# Designing an antibody Fv against bacterial translation initiation factor Sui1

Target, whose residues carry no prefix: MALVYSTDGGRMCPQCRQPQPSCRCAETARQAVRGDGNVRVSRERAGRGGKTVTLVRGLALDETALAALGKRLRSACGAGGALKDGVLEIQGDHVERVLELLAREGHSARRSGG

Starting Fv, with heavy (H:) and light (L:) chains each numbered sequentially: VH: QVQLQESGAEVMKPGASVKISCKATGYTFTNSDMEWVKQRPGHGLEWIGEIDPKEGDTYYNEKFKGKATFTADTSSNTAYMQLSSLTSEDSAVYYCARKYRHIDYWGQGTTLTVSS VL: DIELTQSPATLSVTPGDSVSLSCRASQSVYRLLHWYQQKSHESPRLLIKYATTLESGIPSRFSGSGSGTDFTLSINSVETEDFGMYFCQQDYSDPYTFGGGTKLEIK

Folding the sequences together gives this model.
Amino acid sequence: MALVYSTDGGRMCPQCRQPQPSCRCAETARQAVRGDGNVRVSRERAGRGGKTVTLVRGLALDETALAALGKRLRSACGAGGALKDGVLEIQGDHVERVLELLAREGHSARRSGG
Amino acid sequence: QVQLQESGAEVMKPGASVKISCKATGYTFTNSDMEWVKQRPGHGLEWIGEIDPKEGDTYYNEKFKGKATFTADTSSNTAYMQLSSLTSEDSAVYYCARKYRHIDYWGQGTTLTVSS
Amino acid sequence: DIELTQSPATLSVTPGDSVSLSCRASQSVYRLLHWYQQKSHESPRLLIKYATTLESGIPSRFSGSGSGTDFTLSINSVETEDFGMYFCQQDYSDPYTFGGGTKLEIK
């Protein structure tokens, strides 16, 4: 979670009003939760040549945790993919496998009716 | 702080319909799902279903399909459950509960009595 | 439907005793198992989420363990305010289900 920095600086951050050495705006942005907690898994055709992809939306994780989870999901499915705007993409049709993998990671998720 | 305020107790006749409200405060209403749960003595807690107020999607326990209907009003941050064709089996305490990753906050419960 | 079977149905104890409450799922729910306390005439209160994680504001005498199909809620040195009903709940698969509950009562 957030780290505490104990340093003195002369300049104040215009956003958080903390001294610049104590400013955590960049760290907070990286740690900001990207999803809304309503986790949905869907099978869709992506703009990747119209191929089937599995999308995971709504995970309430920061960018670092999302990227790490995405890597684990893609590795477990033996598939490529991406992370875009808080949405994990796994190439191929892996909805059931992804639901199981998410449950192992402690994420309650639903198949969305897409 | 998250608060879920349900509408007051209801006494209804068999065959009627009732609409229970759940007003949410202290969080962004559209960033969580709303669950509905029935509690009767001797039957424990039964999940009725869920509404996603952001998308309007609903998910029902098959046992309650045709009995319960969920709606949500994002302008008033209020979720609703309508119960139709009431019978004595519908007499229970009904809870709304927020799900943000897991169910974390519950309303105070609405007691429904259906008497013939 | 995933059935959650809690045992015992009733547990009679003296304050200061340590107790364990069991919840068994009919199939794996992984870590998607949560514990709630419900006192008389109150709504449920979340105690433990994801089988083992203590909810903020809950006393540390409560703990959870297990995964898959076998789960335990432990209360170390029961206090008088702990008497009431305890339910487990899974949200891995629809319909979400609750255990039948364990009543913790004074001996």
């Amino acid at each position: 979670m957030a780290l505490v920095y104990s340093t003195d600086g002369g300049r104040m951050c215009p956003q958080c009003r903390q001294p610049q050495p104590s400013c955590r705006c960049a760290e907070t942005a990286r740690q900001a939760v990207r999803g809304d907690g309503n986790v949905r898994v869907s099978r869709e055709r992506a703009g990747r040549g119209g191929k089937t992809v599995t999308l995971v939306r709504g995970l309430a994780l920061d960018e670092t945790a999302l990227a790490a989870l995405g890597k684990r999901l893609r590795s477990a499915c033996g598939a490529g993919g991406a992370l875009k705007d808080g949405v994990l993409e796994i190439q191929g049709d892996h909805v059931e496998r992804v639901l199981e993998l998410l449950a192992r990671e402690g994420h309650s998720a639903r198949r969305s009716g897409g | 702080q998250v608060q879920l305020q349900e509408s007051g107790a209801e006494v209804m006749k068999p065959g009627a319909s009732v609409k229970i409200s759940c007003k949410a405060t202290g969080y962004t209403f559209t960033n969580s799902d709303m669950e509905w749960v029935k509690q009767r003595p001797g039957h424990g807690l039964e999940w009725i279903g869920e509404i996603d107020p952001k998308e309007g999607d609903t998910y029902y326990n098959e046992k309650f399909k045709g009995k319960a209907t969920f709606t949500a009003d994002t302008s008033s941050n209020t979720a609703y459950m309508q119960l139709s064709s009431l019978t004595s089996e519908d007499s229970a305490v009904y809870y709304c509960a927020r799900k943000y990753r897991h169910i974390d906050y519950w309303g105070q419960g609405t007691t429904l009595t259906v008497s013939s | 439907d995933i059935e959650l079977t809690q045992s015992p149905a009733t547990l009679s104890v003296t304050p200061g005793d340590s107790v364990s409450l069991s919840c068994r799922a009919s199939q794996s729910v992984y870590r998607l198992l949560h514990w709630y306390q419900q006192k008389s005439h109150e709504s449920p209160r979340l105690l433990i989420k994801y089988a083992t994680t203590l909810e903020s504001g809950i006393p540390s005498r409560f703990s959870g363990s297990g995964s898959g199909t076998d789960f335990t809620l432990s209360i170390n040195s029961v206090e008088t305010e702990d008497f009431g009903m305890y339910f487990c709940q899974q949200d891995y698969s629809d319909p979400y289900t609750f255990g039948g509950g364990t009543k913790l009562e004074i001996k």

All structures and outcomes here come from computation, not from measurement.

## H:Y59E + L:D94W

Problem: What do you predict these CDR-H2 and CDR-L3 swaps do to target engagement?

Solution: Probably much weaker engagement. H:Tyr59 rests against Arg110, but glutamate makes no lasting contact. L:Trp94 lies against Arg110, giving up the aspartate's salt bridge. H:Asp33 gains a bridge to Arg110, while H:Glu50 loses one to Arg40. Either swap could be responsible.

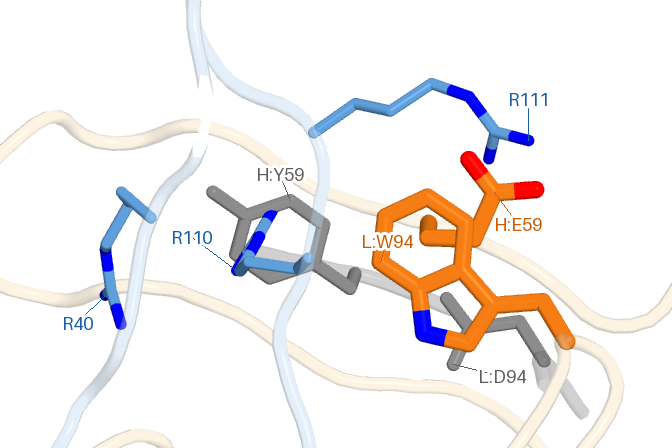
H:Y59E and L:D94W near Arg40, Arg110 and Arg111, with old side chains gray, new ones orange and target residues blue. Only one of the repeated predictions is pictured each time, with dashes for its possible hydrogen bonds; some don't hold up in repeat predictions, and the text doesn't count them.

## L:L32I

Problem: How does this CDR-L1 variant stack up against the parent sequence on predicted binding?

Solution: Far behind it. L:Leu32 nestles against Ala103, Gly106, His107 and Ser108; with isoleucine, the complex cannot be placed reliably. Branching closer to the backbone may spoil the fit.

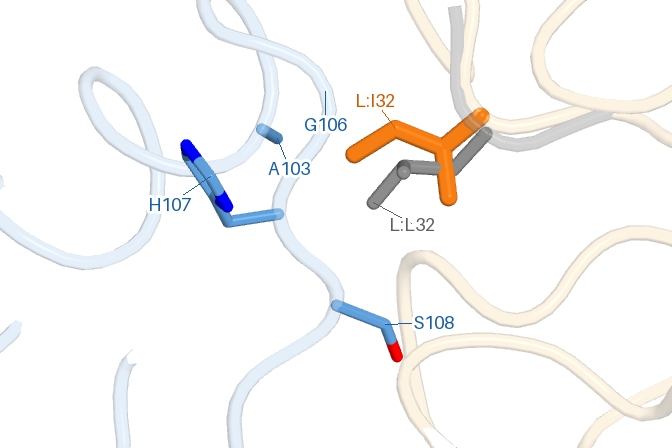
L:L32I overlaid on the parent's pose, beside Ala103, Gly106, His107 and Ser108.

## H:Y59Q

Problem: Any predicted binding penalty from this CDR-H2 swap?

Solution: Yes, a penalty. Glutamine only grazes Arg110 and Arg111. The H:Glu50–Arg40 and L:Asp94–Arg110 salt bridges disappear, as does an H:Asp33–Asn38 hydrogen bond. Tyrosine's ring may hold Arg110 in place and steady the surrounding network.

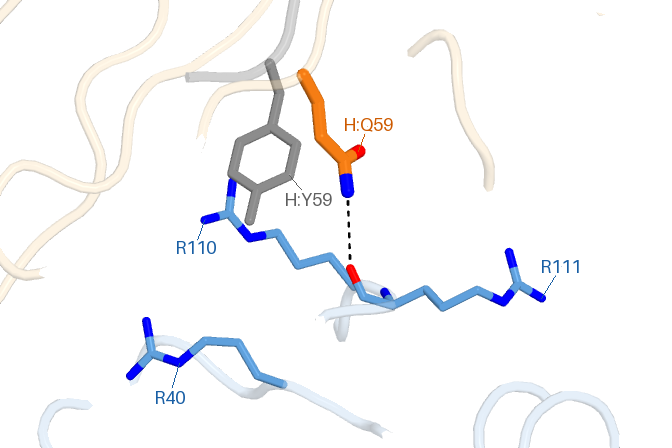
H:Y59Q beside Arg40, Arg110 and Arg111.

## H:R101E + L:Y96H

Problem: Do these CDR-H3 and CDR-L3 swaps weaken or strengthen modelled binding?

Solution: They weaken it sharply, and no dependable pose emerges. In the parent, H:Arg101 touches Ala60 and hydrogen-bonds to its backbone, while L:Tyr96 hydrogen-bonds to Arg110. Glutamate cannot donate such a bond, and histidine may fall short of Arg110.

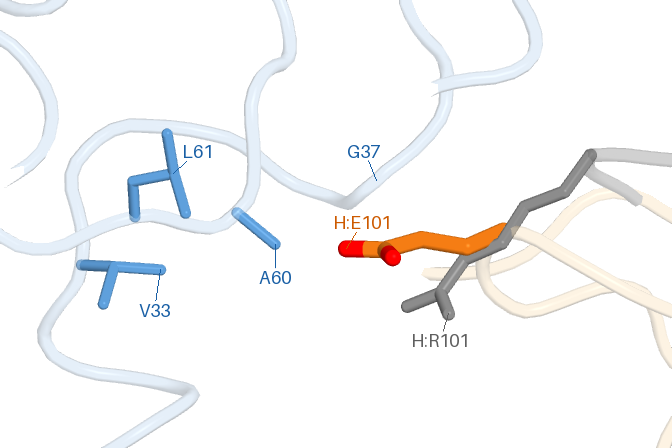
H:R101E with Val33, Gly37, Ala60 and Leu61.

## H:R101V + L:L32I

Problem: How would you characterise the predicted effect of this pair on binding?

Solution: Very unfavourable, with no trustworthy pose. Valine lacks arginine's hydrogen-bonding group for Ala60, but L:L32I is already damaging alone, so little can be learned about the valine.

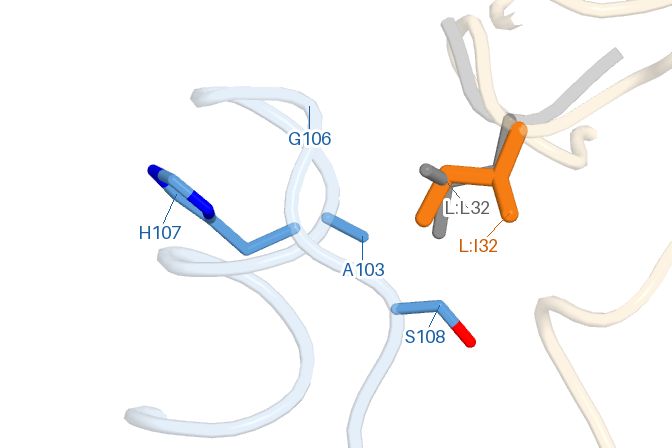
L:L32I beside Ala103, Gly106, His107 and Ser108.

## L:Y50W

Problem: Is this CDR-L2 variant predicted to strengthen or weaken binding?

Solution: Neither; predicted binding stays about the same. Tryptophan keeps tyrosine's contact with Gly106 and adds a hydrogen bond to its backbone. H:Asp33 loses a backbone hydrogen bond to Asn38, perhaps offsetting the gain. The parent sequence stays.

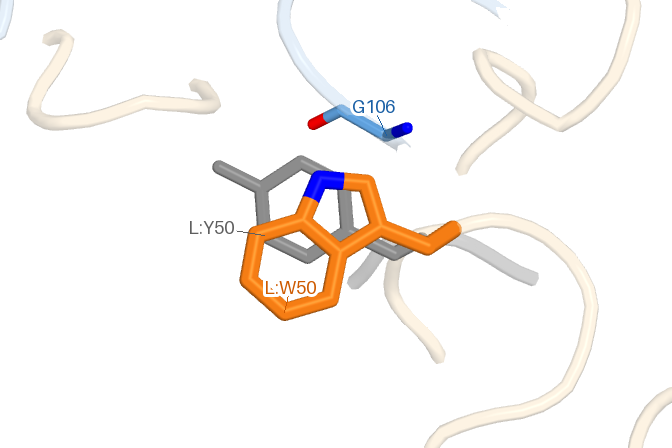
L:Y50W beside Gly106.

## H:R101G + L:Y92K

Problem: What consequence do you predict for target engagement?

Solution: Probably stronger engagement. H:Gly101 gives up Ala60 and makes backbone hydrogen bonds with Asp36 and Asn38, perhaps because shedding the side chain lets the loops approach. L:Lys92 keeps tyrosine's contact with Ala103 and adds a salt bridge to Glu100 on the target's helix.

Some contacts go, including the H:Asp52–Arg40 bridge and the one between L:Tyr50 and Gly106. Neither swap can take sole credit, and both enter the parent sequence.

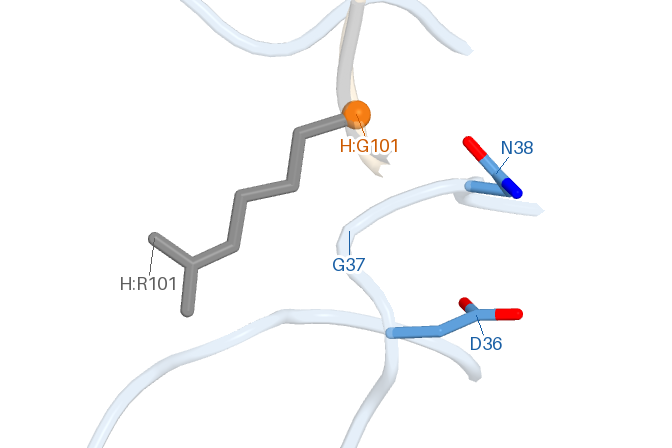
H:R101G with Asp36, Gly37 and Asn38, the old binder overlaid on the new pose.

## H:Y59I + L:Y30G

Problem: Where does this variant stand against the updated parent sequence on predicted binding?

Solution: Far behind, without a reliable pose. In CDR-L1, L:Tyr30 covers Glu100, Ala103 and Arg104 and hydrogen-bonds to Glu100, which a glycine has no side chain to do. Isoleucine also removes the ring beside Arg110. Both losses plausibly matter.

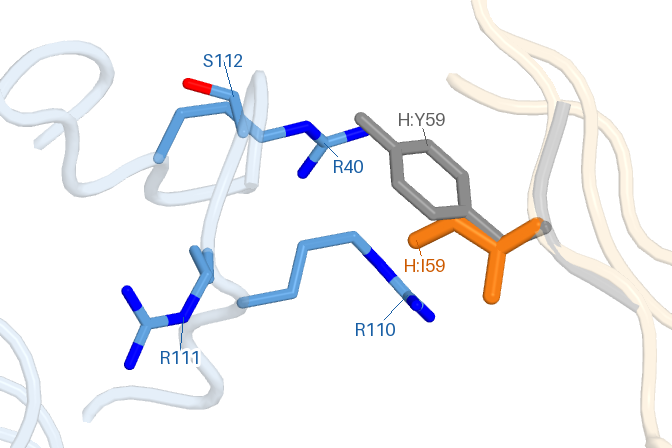
H:Y59I overlaid on the parent's pose, near Arg40, Arg110, Arg111 and Ser112.

## H:K54H + H:G101N

Problem: Is there a predicted binding penalty from this pair?

Solution: Yes, a heavy one. In CDR-H2, H:Lys54 has no stable contact in this parent, and histidine merely brushes Asp36. H:Asn101 loses glycine's backbone bonds to Asp36 and Asn38, only skimming Gly37, Val39, Ala60 and Ser108. That loss is the likelier cause, and it comes despite the return of the H:Asp52–Arg40 bridge.

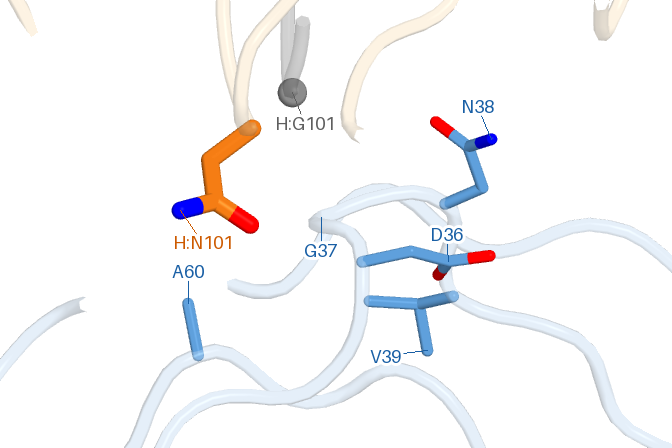
H:G101N with Asp36, Gly37, Asn38, Val39 and Ala60.

## H:Y100R

Problem: Does this CDR-H3 swap weaken or strengthen computed binding?

Solution: It strengthens it. Arginine lies against Asp36, as tyrosine does, and H:Asp52 regains its bridge to Arg40. Positive charge probably suits the acidic Asp36, although no salt bridge appears between them. The swap joins the parent sequence.

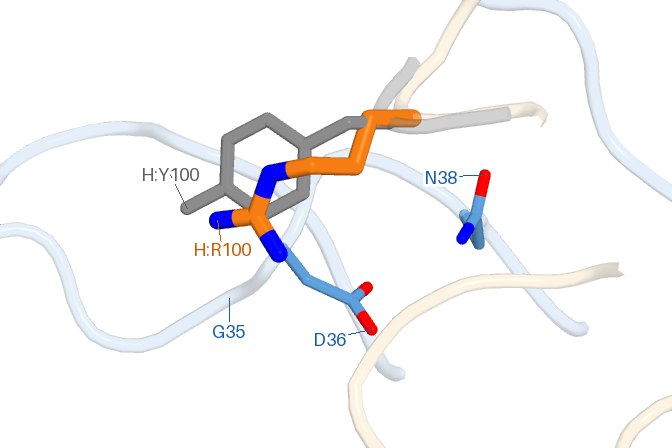
H:Y100R near Gly35, Asp36 and Asn38.

## L:Y30D + L:K92R

Problem: How would you describe the modelled effect of these swaps on binding?

Solution: Unfavourable: predicted binding suffers. L:Asp30 still meets Ala103 and Arg104 but loses tyrosine's contacts with Glu100, which its charge may repel. L:Arg92 keeps Ala103 but not the salt bridge. Both positions thus let go of Glu100, a likely explanation.

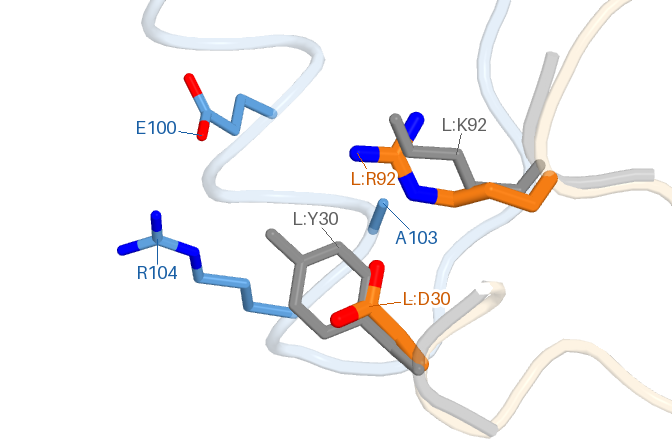
L:Y30D and L:K92R beside Glu100, Ala103 and Arg104.

## H:S32N + L:Y30L

Problem: Is this variant predicted to bind more strongly or more weakly?

Solution: It is predicted to bind far more weakly, and its pose is uncertain. In CDR-H1, H:Ser32 sits at the fringe of Asp36 and Asn38, where asparagine might crowd. Leucine cannot supply L:Tyr30's hydrogen bond to Glu100. The two effects cannot be separated.

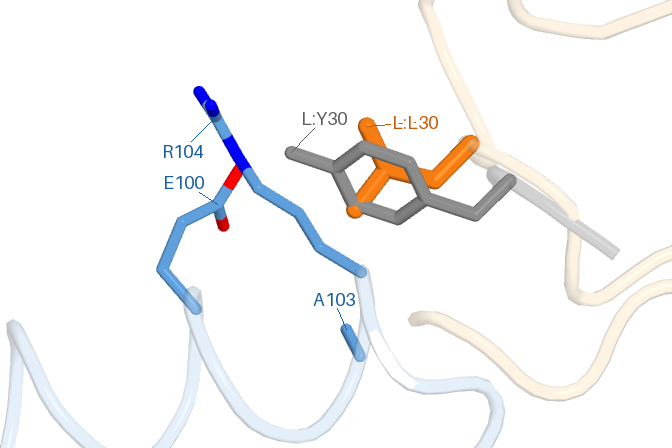
L:Y30L beside Glu100, Ala103 and Arg104.

## H:Y59Q + L:L32T

Problem: What do you expect these swaps to do to target engagement?

Solution: Probably much weaker engagement, with no credible pose. H:Y59Q removes the ring beside Arg110 and hurts alone in an earlier parent. Threonine, branched like isoleucine but smaller and polar, may also fill L:Leu32's niche poorly.

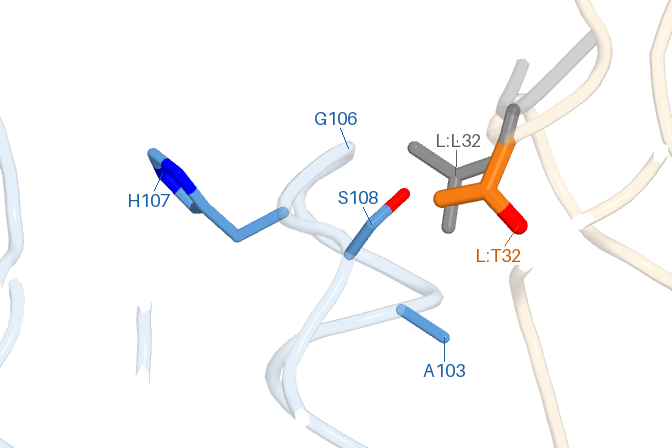
L:L32T beside Ala103, Gly106, His107 and Ser108.

## H:D57E

Problem: How does this CDR-H2 variant compare with the parent sequence on predicted binding?

Solution: Roughly level. Aspartate has no persistent target contact, and the longer glutamate only just reaches Arg40, Ser112 and Gly113. Extra reach without a salt bridge seems to add little, and the swap is not kept.

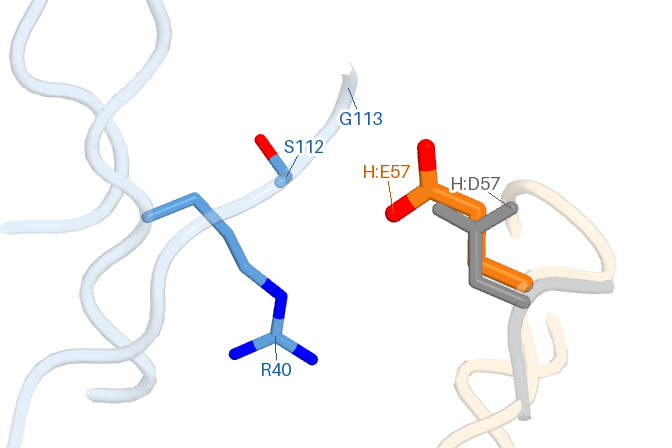
H:D57E near Arg40, Ser112 and Gly113.

## H:P53L + L:P95V

Problem: Any predicted binding penalty from replacing these CDR-H2 and CDR-L3 prolines?

Solution: None; it's a predicted bonus. Neither position holds a target contact before or after. However, framework residue H:Trp47 and H:Glu50 now press against Arg110, and L:Asp94 trades its salt bridge for a backbone hydrogen bond to it. Removing proline's constraint may let the loops settle around Arg110, though which swap matters is unknown. Both are carried forward.

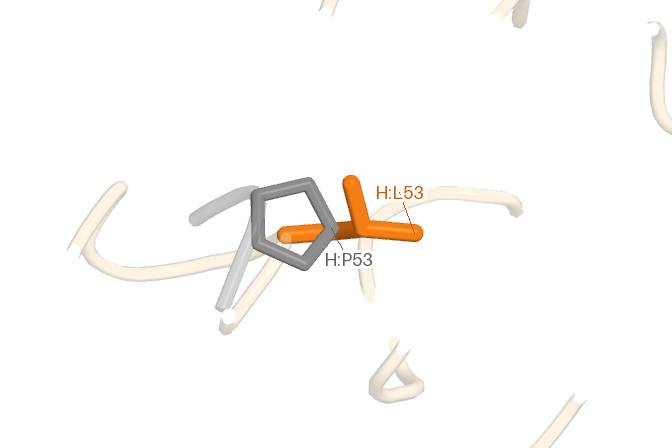
H:P53L, with no target residue close enough to be drawn.

## H:E50D + L:D94Y

Problem: Do these swaps weaken or strengthen predicted binding?

Solution: They weaken it. H:Glu50 bridges both Arg40 and Arg110, whereas the shorter aspartate bridges only Arg110. L:Tyr94 lies against Arg110 and hydrogen-bonds to it, but H:Trp47 loses its contact there. Reduced reach or the added bulk could be the cause.

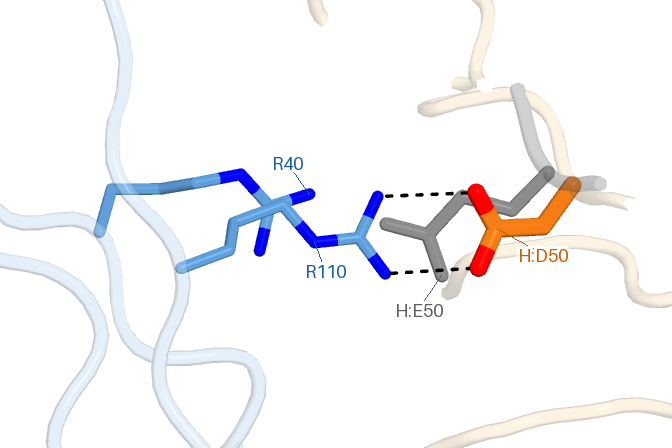
H:E50D between Arg40 and Arg110.

## What this target wants from a binder

The best design carries H:P53L + H:Y100R + H:R101G + L:Y92K + L:P95V. Its interface is modelled with confidence, and it is predicted to bind far better than the start.

Final sequence: VH: QVQLQESGAEVMKPGASVKISCKATGYTFTNSDMEWVKQRPGHGLEWIGEIDLKEGDTYYNEKFKGKATFTADTSSNTAYMQLSSLTSEDSAVYYCARKRGHIDYWGQGTTLTVSS VL: DIELTQSPATLSVTPGDSVSLSCRASQSVYRLLHWYQQKSHESPRLLIKYATTLESGIPSRFSGSGSGTDFTLSINSVETEDFGMYFCQQDKSDVYTFGGGTKLEIK

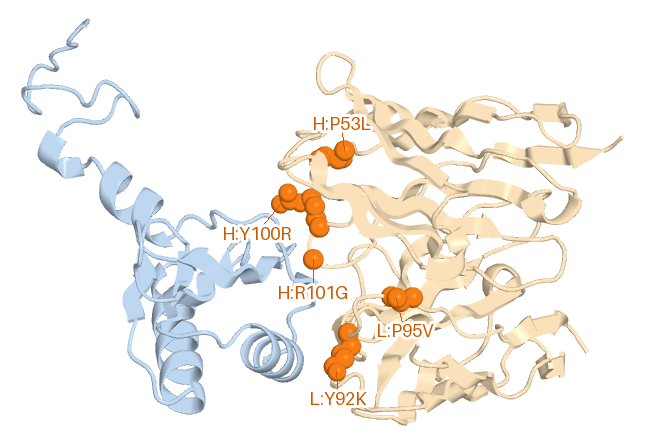
The final complex, with the target pale blue, the binder pale orange and side chains that differ from the start as orange spheres.

At the strand residues Arg40 and Arg110, the predictions favor acids backed by aromatic rings. H:Asp33 and H:Asp52 pair with Arg40, H:Glu50 reaches both arginines, and H:Trp47, H:Tyr59 and L:Tyr96 surround Arg110. Replacing the nearby prolines together also helps the prediction.

At the Asp36–Asn38 loop, they favor positively charged H:Arg100 and the close backbone approach of H:Gly101. On the helix, they favor L:Tyr30 and L:Lys92, which both touch Ala103 and offer Glu100 a hydrogen bond and a positive charge, respectively. The following loop suits hydrophobic L:Leu32, with H:Lys99 and L:Asp91 hydrogen-bonding to Ser108.

The predictions argue against removing the ring of H:Tyr59 or branching near the backbone in place of L:Leu32. On evidence from paired swaps only, they also disfavor replacing L:Tyr30, shortening H:Glu50, putting a bulky ring in place of L:Asp94 or giving H:Gly101 a side chain.